# Redesigning an antibody against a helix-turn-helix regulator

The target is a helix-turn-helix transcriptional regulator from Sphingomonadaceae.

Target sequence: MAGRARQLIARNVRALREARRMTQEDLAGEAEVDRSYISEIENAHFSVSADLVEKLADVFGVEIYEMFHPDTAENAKHASLG

Starting antibody Fv, numbered sequentially along each chain: VH: QVQLQESGPGLVKPSETLSLTCTVSGGSMKFILFRWGWIRQPPGKGLEWIGSINYLGNANYNPSLKSRVTISVDTSKNQFSLKMNSMTAADTAVYYCAREVELRLYLGGPRTINVVQYWGQGTLVTVSS VL: QSALTQPPSVSGAPGQRVAISCTGSSANIGAGNDVHWYQQLPRTAPKLLIYGNDQRLSGVPDRFSGSQSGTSASLVITGLQPEDEADYFCQSLDSSGTVIVFGTGTKVTVL

A model of the two together, with the target as the first chain:
């Protein structure tokens, strides 16, 4: 089982990406990483560097600590415009 | 679902300060992509954005009103407020509180969307002697 | 703040097509800022209808469509229905990207 931080990041990245209507490939392009990194992050398969978390926060327009916040996935769904 | 309810006086004397509060229910205020805004509409006329604030206290104001407007937030009460000094008859309007959303959507490429997602029901404020 | 310009009123019979223009400038729509549209039924608060120029909010009928070109935008209602009688406002951002700017509003009358 991945640690709590990895699980929170996985959940929050997926919800933020989906709220923005991005594919994993779209997000990888914006974050300037391989699509495989996004897939592994969203499946909680490996540790994410602090620098990559900061880059993802910048792409999503959220605070860095919100990437780790337990409420972020739900808030992202409520921010969605449908 | 988030709901927004304005409260405050419906009558203000000229030169006095308007003070309105918006109570937020059915959702959290603590997310940076949410902004908490005030918009007004004189009877039979159009909409004028007054300003907004995020939960961290960063406020943006309509430049034409900035000198007399203060918006503040109290997340512990799920509330945000509007103070507008030096009211005149021209300030008579329905005042709406609102949740704004700032999103960078991917619509054939990245696009920043800044919209008013939810509106309160509005409260009429009349400025009269 | 400068408002976006809309015609004061448009009208049509049920089933007809009406279009509402939203005219801006290089300081708002022309700065690359998207246009959003709100419907305000009589004696109610506005509600978001279209965002990102042409994206309908969930539950909005497909007879509502939006478009943007240059410094202007348009909302089109086809198959006009009596319940579409309302005020419609466009909205964008100013050149700073921090100030919300509304249009002057258009009253749609269904004959």
């Amino acid at each position: 089982m991945a640690g709590r931080a990895r699980q929170l990041i996985a959940r929050n990245v997926r919800a933020l990406r989906e709220a923005r209507r991005m594919t994993q490939e779209d997000l990888a392009g914006e974050a300037e990483v391989d699509r495989s990194y996004i897939s592994e992050i969203e499946n909680a398969h490996f540790s994410v560097s602090a620098d990559l978390v900061e880059k993802l926060a910048d792409v999503f327009g959220v605070e860095i600590y919100e990437m780790f916040h337990p409420d972020t996935a739900e808030n992202a769904k409520h921010a969605s415009l449908g | 679902q988030v709901q927004l309810q304005e409260s405050g006086p419906g009558l203000v004397k000229p030169s006095e300060t308007l003070s309105l509060t918006c109570t937020v229910s059915g959702g959290s205020m603590k997310f940076i992509l949410f902004r908490w805004g005030w918009i007004r509409q004189p009877p039979g006329k159009g909409l004028e954005w007054i300003g907004s604030i995020n939960y961290l206290g960063n406020a943006n104001y309509n430049p034409s009103l900035k000198s007399r407007v203060t918006i503040s937030v109290d997340t512990s009460k799920n509330q945000f407020s509007l103070k507008m000094n030096s009211m005149t008859a021209a300030d008579t309007a329905v005042y709406y509180c609102a949740r704004e959303v700032e999103l960078r959507l991917y619509l054939g490429g990245p696009r920043t969307i800044n919209v008013v997602q939810y509106w309160g029901q509005g409260t009429l404020v009349t400025v009269s002697s | 703040q400068s408002a976006l310009t809309q015609p004061p009123s448009v009208s049509g019979a049920p089933g007809q097509r009406v279009a509402i223009s939203c005219t801006g400038s290089s300081a708002n729509i022309g700065a690359g800022n998207d246009v959003h549209w709100y419907q305000q039924l009589p004696r109610t608060a506005p509600k978001l209808l279209i965002y990102g120029n042409d994206q309908r909010l969930s539950g909005v009928p497909d007879r509502f469509s939006g478009s943007q070109s240059g410094t202007s935008a348009s909302l089109v209602i086809t198959g006009l229905q009596p319940e579409d009688e309302a005020d419609y406002f466009c909205q964008s951002l100013d050149s700073s990207g921090t100030v919300i700017v509304f249009g002057t509003g258009t009253k749609v009358t269904v004959l």

None of these antibodies has been made or tested, so all structures and outcomes are predictions.

## Heavy F34->H and Y55->S

With heavy F34->H and Y55->S, predicted affinity falls far below that of the starting design, which remains the parent. In CDR-H1, F34 rests against target N75, H78 and A79, while Y55 in CDR-H2 hydrogen-bonds to target Y65 and E66. The variant cannot be placed reliably on the target. Histidine's greater polarity and serine's shorter reach are both plausible causes.

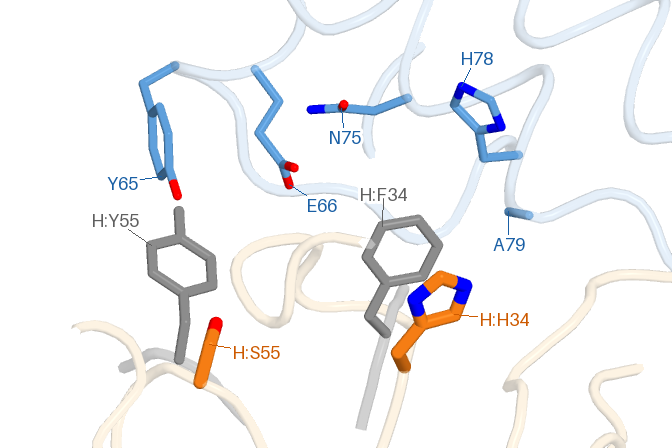
Heavy F34->H and Y55->S, with old side chains in gray, new ones in orange, and target Y65, E66, N75, H78 and A79 in blue. Throughout, dashed lines are the polar contacts of just the one model drawn; the text follows the consensus of the predictions, so the two can differ.

## Heavy L56->I and R104->Y

Pairing heavy L56->I with R104->Y gives a variant that is inferior by the score. In CDR-H2, L56 lies against target E63, whereas isoleucine only grazes target Y65. In CDR-H3, R104 makes a backbone hydrogen bond to target R20 and a salt bridge with target E30; tyrosine simply leans on R20. Either change could be responsible, and neither is kept.

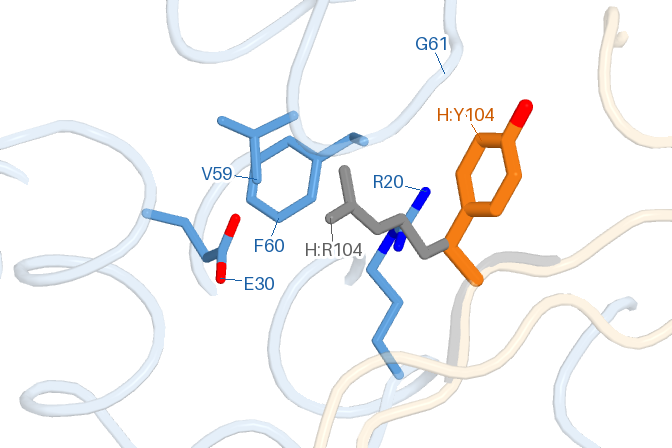
Heavy R104->Y beside target R20, E30, V59, F60 and G61.

## Heavy L105->F

Heavy L105->F, in CDR-H3, raises predicted affinity and becomes the parent. Leucine sits against target R20, but phenylalanine reaches target M22, E30 and V59. The larger ring probably suits the nonpolar surface that methionine and valine offer. Its neighbors adjust too: heavy L103 now meets target R20, and heavy Y106 trades its backbone hydrogen bond for packing against target R20 and R21.

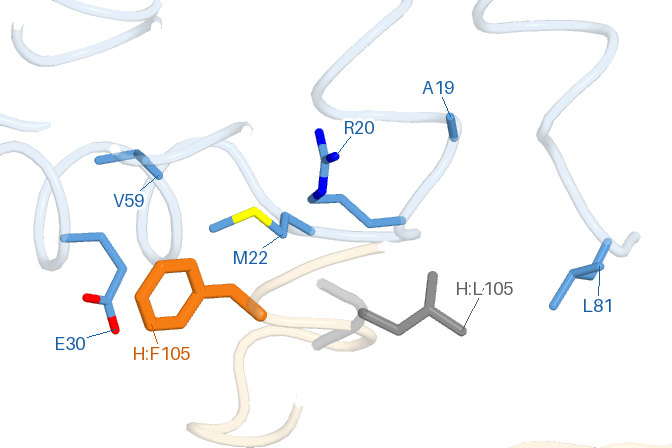
Heavy L105->F among target R20, M22, E30 and V59.

## Heavy L107->G

The heavy L107->G variant comes out far behind in the prediction and is dropped. In the parent, this CDR-H3 leucine touches target R21 and shares a backbone-to-backbone hydrogen bond with target R20. Glycine holds no lasting contact here, and heavy F105 leaves target M22 and E30. In this version of the loop, the added flexibility seems to unsettle nearby residues.

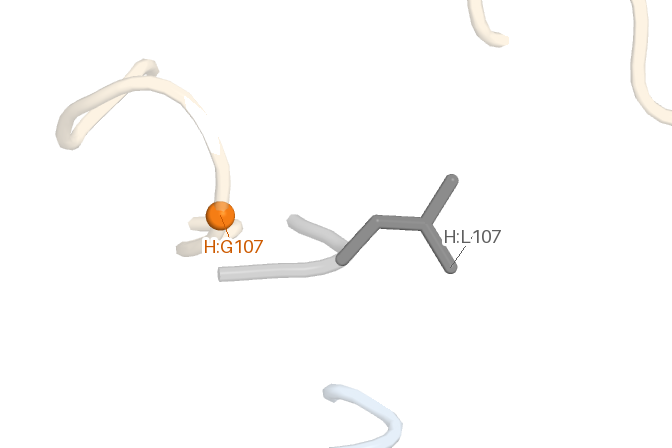
Heavy L107->G, with the old binder overlaid on the new pose and no target residue close enough to draw.

## Heavy F34->I, L56->V and Y106->A

Together, heavy F34->I, L56->V and Y106->A make the antibody much less likely to bind, by the model. Each heavy CDR gets a smaller side chain where it meets the target: F34 at target H78 and A79, L56 at target E63, and Y106 at target R20 and R21. No dependable pose emerges. Lost packing is a reasonable guess, though no single replacement can be blamed, and the parent stays.

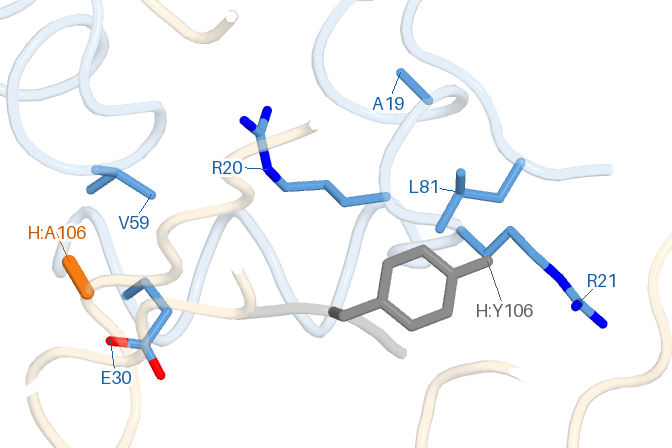
Heavy Y106->A, overlaid on the parent's pose near target A19, R20, R21 and E30.

## Heavy R104->P and L107->G, light L57->P

Combining heavy R104->P and L107->G with light L57->P is superior by the score, and all three carry forward. Heavy P104 keeps the backbone hydrogen bond to target R20 and exchanges arginine's bond to the backbone of target D58 for packing against target F60. Heavy G107 loses leucine's contact with target R21, but this time retains the backbone bond with R20. Proline may stiffen the loop enough to accommodate glycine.

In CDR-L2, light L57 rests on target L81, while P57 only brushes target L81 and G82. Each replacement's share of the gain is unclear.

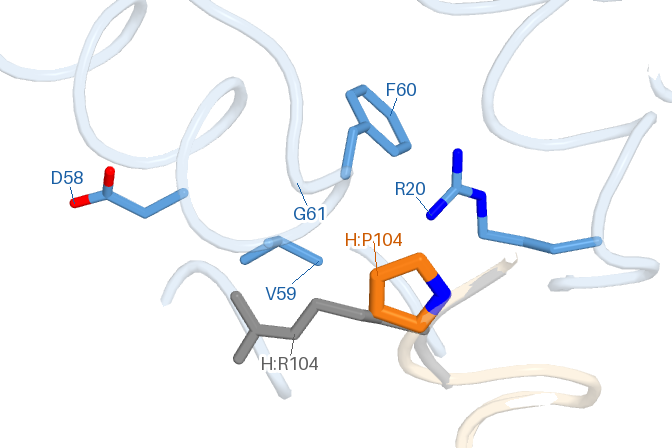
Heavy R104->P next to target R20, D58, V59, F60 and G61.

## Heavy F31->I and L56->P

Predicted affinity falls sharply with heavy F31->I and L56->P, so the parent stands. The F31 ring in CDR-H1 spans target L16, N75 and A76, of which isoleucine retains only N75. Proline gives up leucine's contact with target E63 and might also distort CDR-H2. Thinner packing at either site could explain the fall.

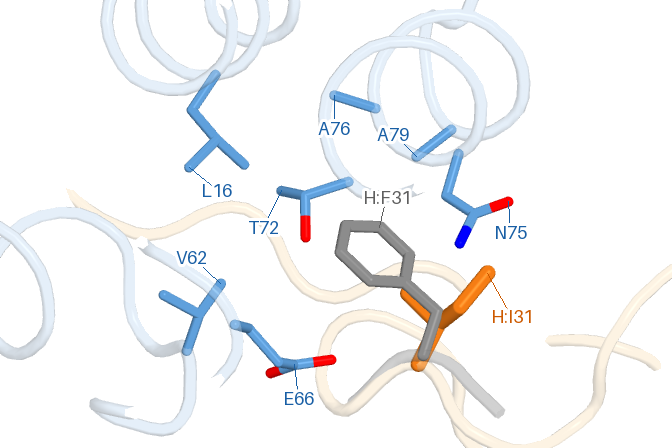
Heavy F31->I with target L16, V62, E66, N75 and A76.

## Heavy G107->L and G108->R

Heavy G107->L with G108->R is far inferior by the score and is discarded. G107's backbone bond with target R20 gives way to leucine's faint contact with target R20 and R21. G108 skims target M22, D26 and E30, while arginine finds no stable partner. Heavy P104 also loses its bond to target R20, suggesting that the extra bulk rearranges CDR-H3.

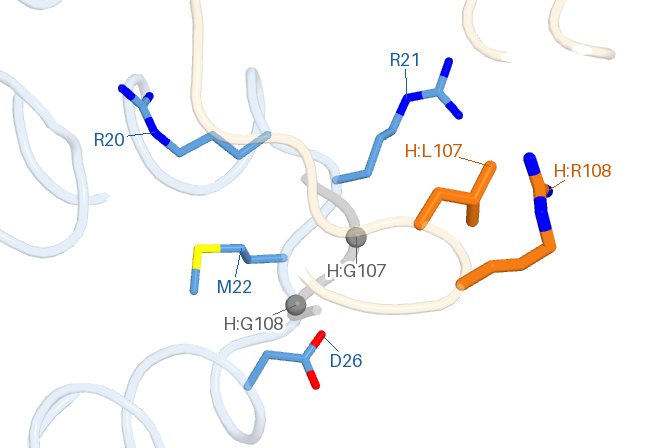
Heavy G107->L and G108->R near target R20, R21, M22 and D26.

## Light S58->D

Light S58->D leaves predicted affinity about level and is not adopted. This CDR-L2 serine lightly touches target L81 and G82, and aspartate settles against G82. Closer contact with the very end of the target chain apparently adds little.

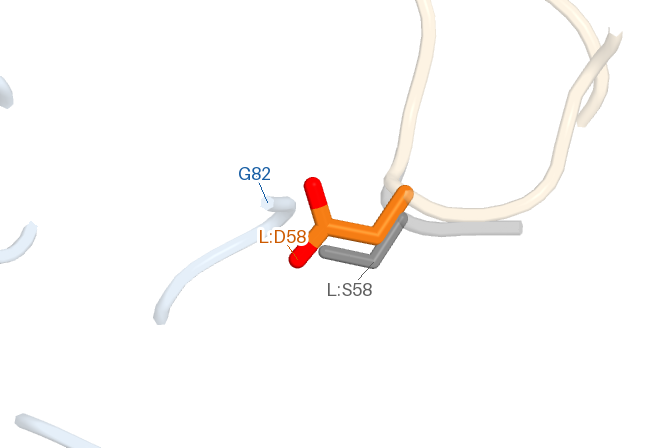
Light S58->D beside target G82.

## Heavy P104->Y and I113->L

By the model, a variant with heavy P104->Y and I113->L is far less likely to bind, so neither replacement is kept. In the parent's CDR-H3, P104 engages target R20 and F60, while I113 just grazes target L81. The variant has no trustworthy pose to inspect. Losing proline's backbone restraint seems the likelier cause, but the two changes are not separated.

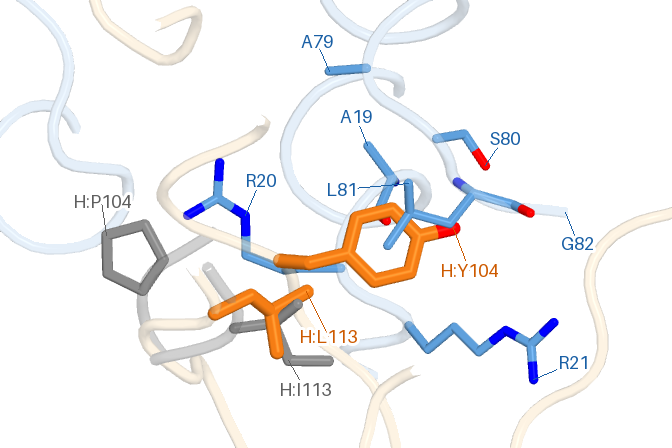
Heavy P104->Y and I113->L, overlaid on the parent's pose near target R20, R21, A79 and L81.

## Heavy G108->R

On its own, heavy G108->R comes out far behind the parent in the prediction. Glycine's light contact with target M22, D26 and E30 shrinks to a brush with D26, and heavy Y106 loses a hydrogen bond to target R21. Arginine forms no salt bridge despite the acidic residues nearby, perhaps because the loop cannot orient it toward them. Glycine stays.

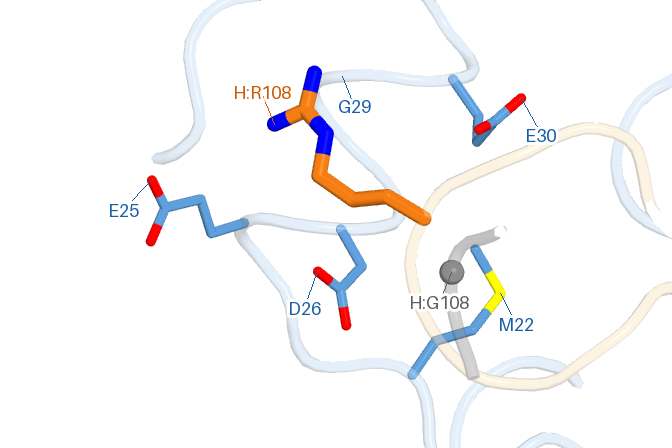
Heavy G108->R with target M22, E25, D26, G29 and E30.

## Heavy G108->M

With heavy G108->M, predicted affinity again falls steeply, and the parent is retained. Methionine keeps none of glycine's slight contacts steadily. Heavy L103 also parts from target L81, and heavy F105 from target M22. Since charged and neutral side chains both fare badly, this position probably depends on glycine's small size or backbone freedom.

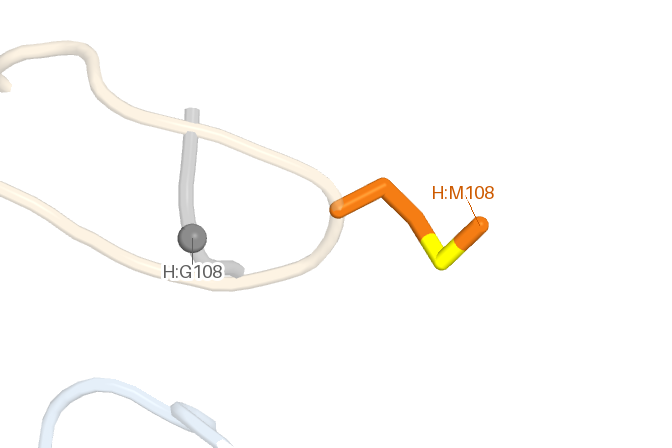
Heavy G108->M, with the old binder overlaid on the new pose and no target residue within drawing distance.

## Heavy I32->K and E102->V

The variant carrying heavy I32->K and E102->V comes out ahead in the prediction and becomes the parent. In CDR-H1, lysine preserves isoleucine's contact with target V62 and its backbone hydrogen bond to target E66. Its other packing moves from E66 to target E63, where it adds a salt bridge. Heavy F31 also regains target V62.

Lysine's hydrocarbon stem and charged tip look well matched to this partly nonpolar, partly acidic patch. Heavy position 102, in CDR-H3, has no lasting target contact before or after, but removing its negative charge could contribute indirectly.

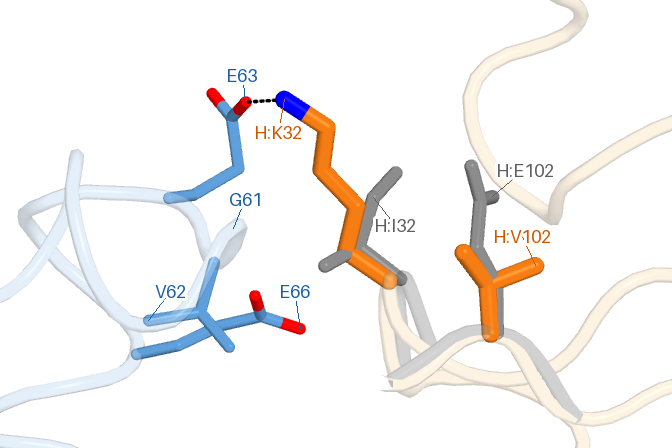
Heavy I32->K and E102->V with target G61, V62, E63 and E66.

## Heavy P104->R and light Q55->K

Heavy P104->R plus light Q55->K is greatly inferior by the score and is set aside. Arginine keeps the backbone bond to target R20 but lacks proline's contact with target F60. In CDR-L2, glutamine's hydrogen bond to target R21 becomes simple packing by lysine, which brings like charges together. Either could hurt.

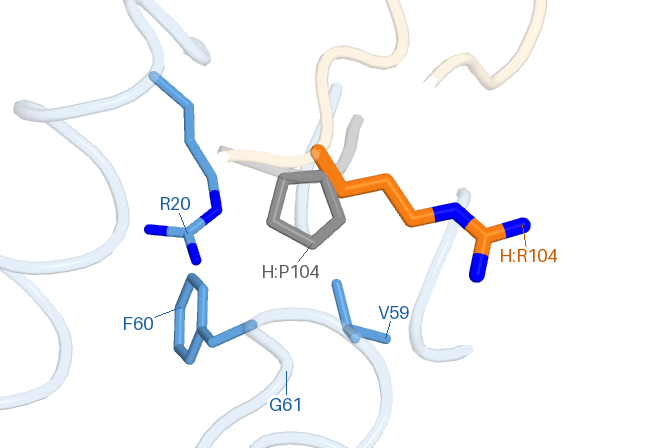
Heavy P104->R, from the paired variant, near target R20, V59, F60 and G61.

## Heavy P104->R

Heavy P104->R alone makes binding much less likely, by the model, so proline stays. The bond to target R20 survives, but contact with target F60 goes. Heavy L33, L103 and F105 also lose target G61, L81 and M22, respectively. This supports the idea that proline organizes the surrounding interface, and it leaves the separate effect of light Q55->K unknown.

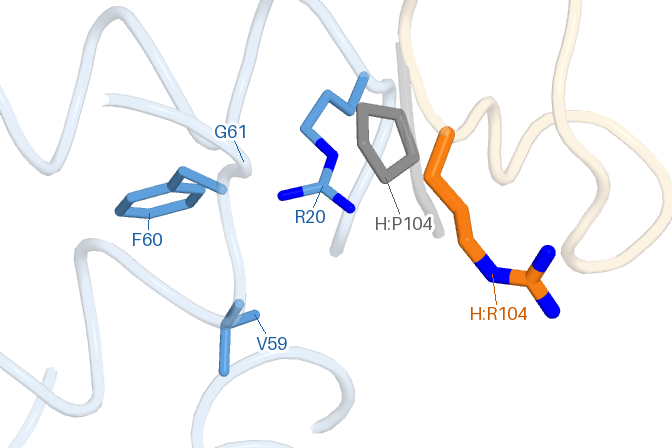
Heavy P104->R alone, near target R20, V59, F60 and G61.

## Heavy L56->Y and V101->I

Predicted affinity falls with heavy L56->Y and V101->I, and both are left behind. Tyrosine in CDR-H2 still meets target E63, and isoleucine in CDR-H3 still meets target A79. These unchanged contacts do not explain the decline.

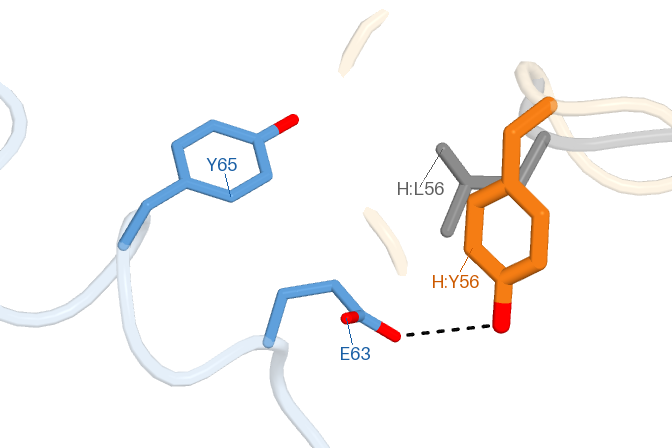
Heavy L56->Y beside target E63 and Y65.

## The design with heavy I32->K, E102->V, R104->P, L105->F and L107->G, and light L57->P

The best design overall carries these six replacements. It comes out far ahead of the start in the prediction, and its interface is modelled with confidence.

Final sequence: VH: QVQLQESGPGLVKPSETLSLTCTVSGGSMKFKLFRWGWIRQPPGKGLEWIGSINYLGNANYNPSLKSRVTISVDTSKNQFSLKMNSMTAADTAVYYCAREVVLPFYGGGPRTINVVQYWGQGTLVTVSS VL: QSALTQPPSVSGAPGQRVAISCTGSSANIGAGNDVHWYQQLPRTAPKLLIYGNDQRPSGVPDRFSGSQSGTSASLVITGLQPEDEADYFCQSLDSSGTVIVFGTGTKVTVL

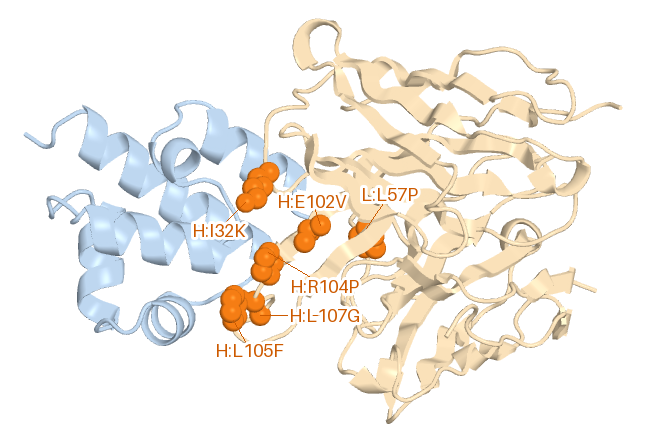
The whole final complex, with the target in pale blue, the binder in pale orange and side chains that differ from the start as orange spheres.

## What this target wants from a binder

The predictions favor a heavy CDR-H3 shaped to offer backbone hydrogen bonds to target R20. That means proline at 104 against target F60, phenylalanine at 105 against target M22, E30 and V59, and glycine at 108. Glycine at heavy 107 is favored only as part of the combination with heavy P104 and light P57.

The favored design keeps aromatic rings at heavy 31 and 34 against the target helix from N75 to A79, and heavy Y55 hydrogen-bonded to target Y65 and E66. Heavy K32, introduced alongside V102, pairs with target E63, where heavy L56 also rests. Heavy Y106 and light Y51 and Q55 supply hydrogen bonds to target R21, while nonpolar heavy L103 and V115 cover target L81.

The predictions argue most clearly against long side chains at heavy 108 and against restoring arginine at heavy 104. Shrinking the interface aromatics or replacing heavy L56 also looks unfavorable, although that evidence comes only from combined replacements.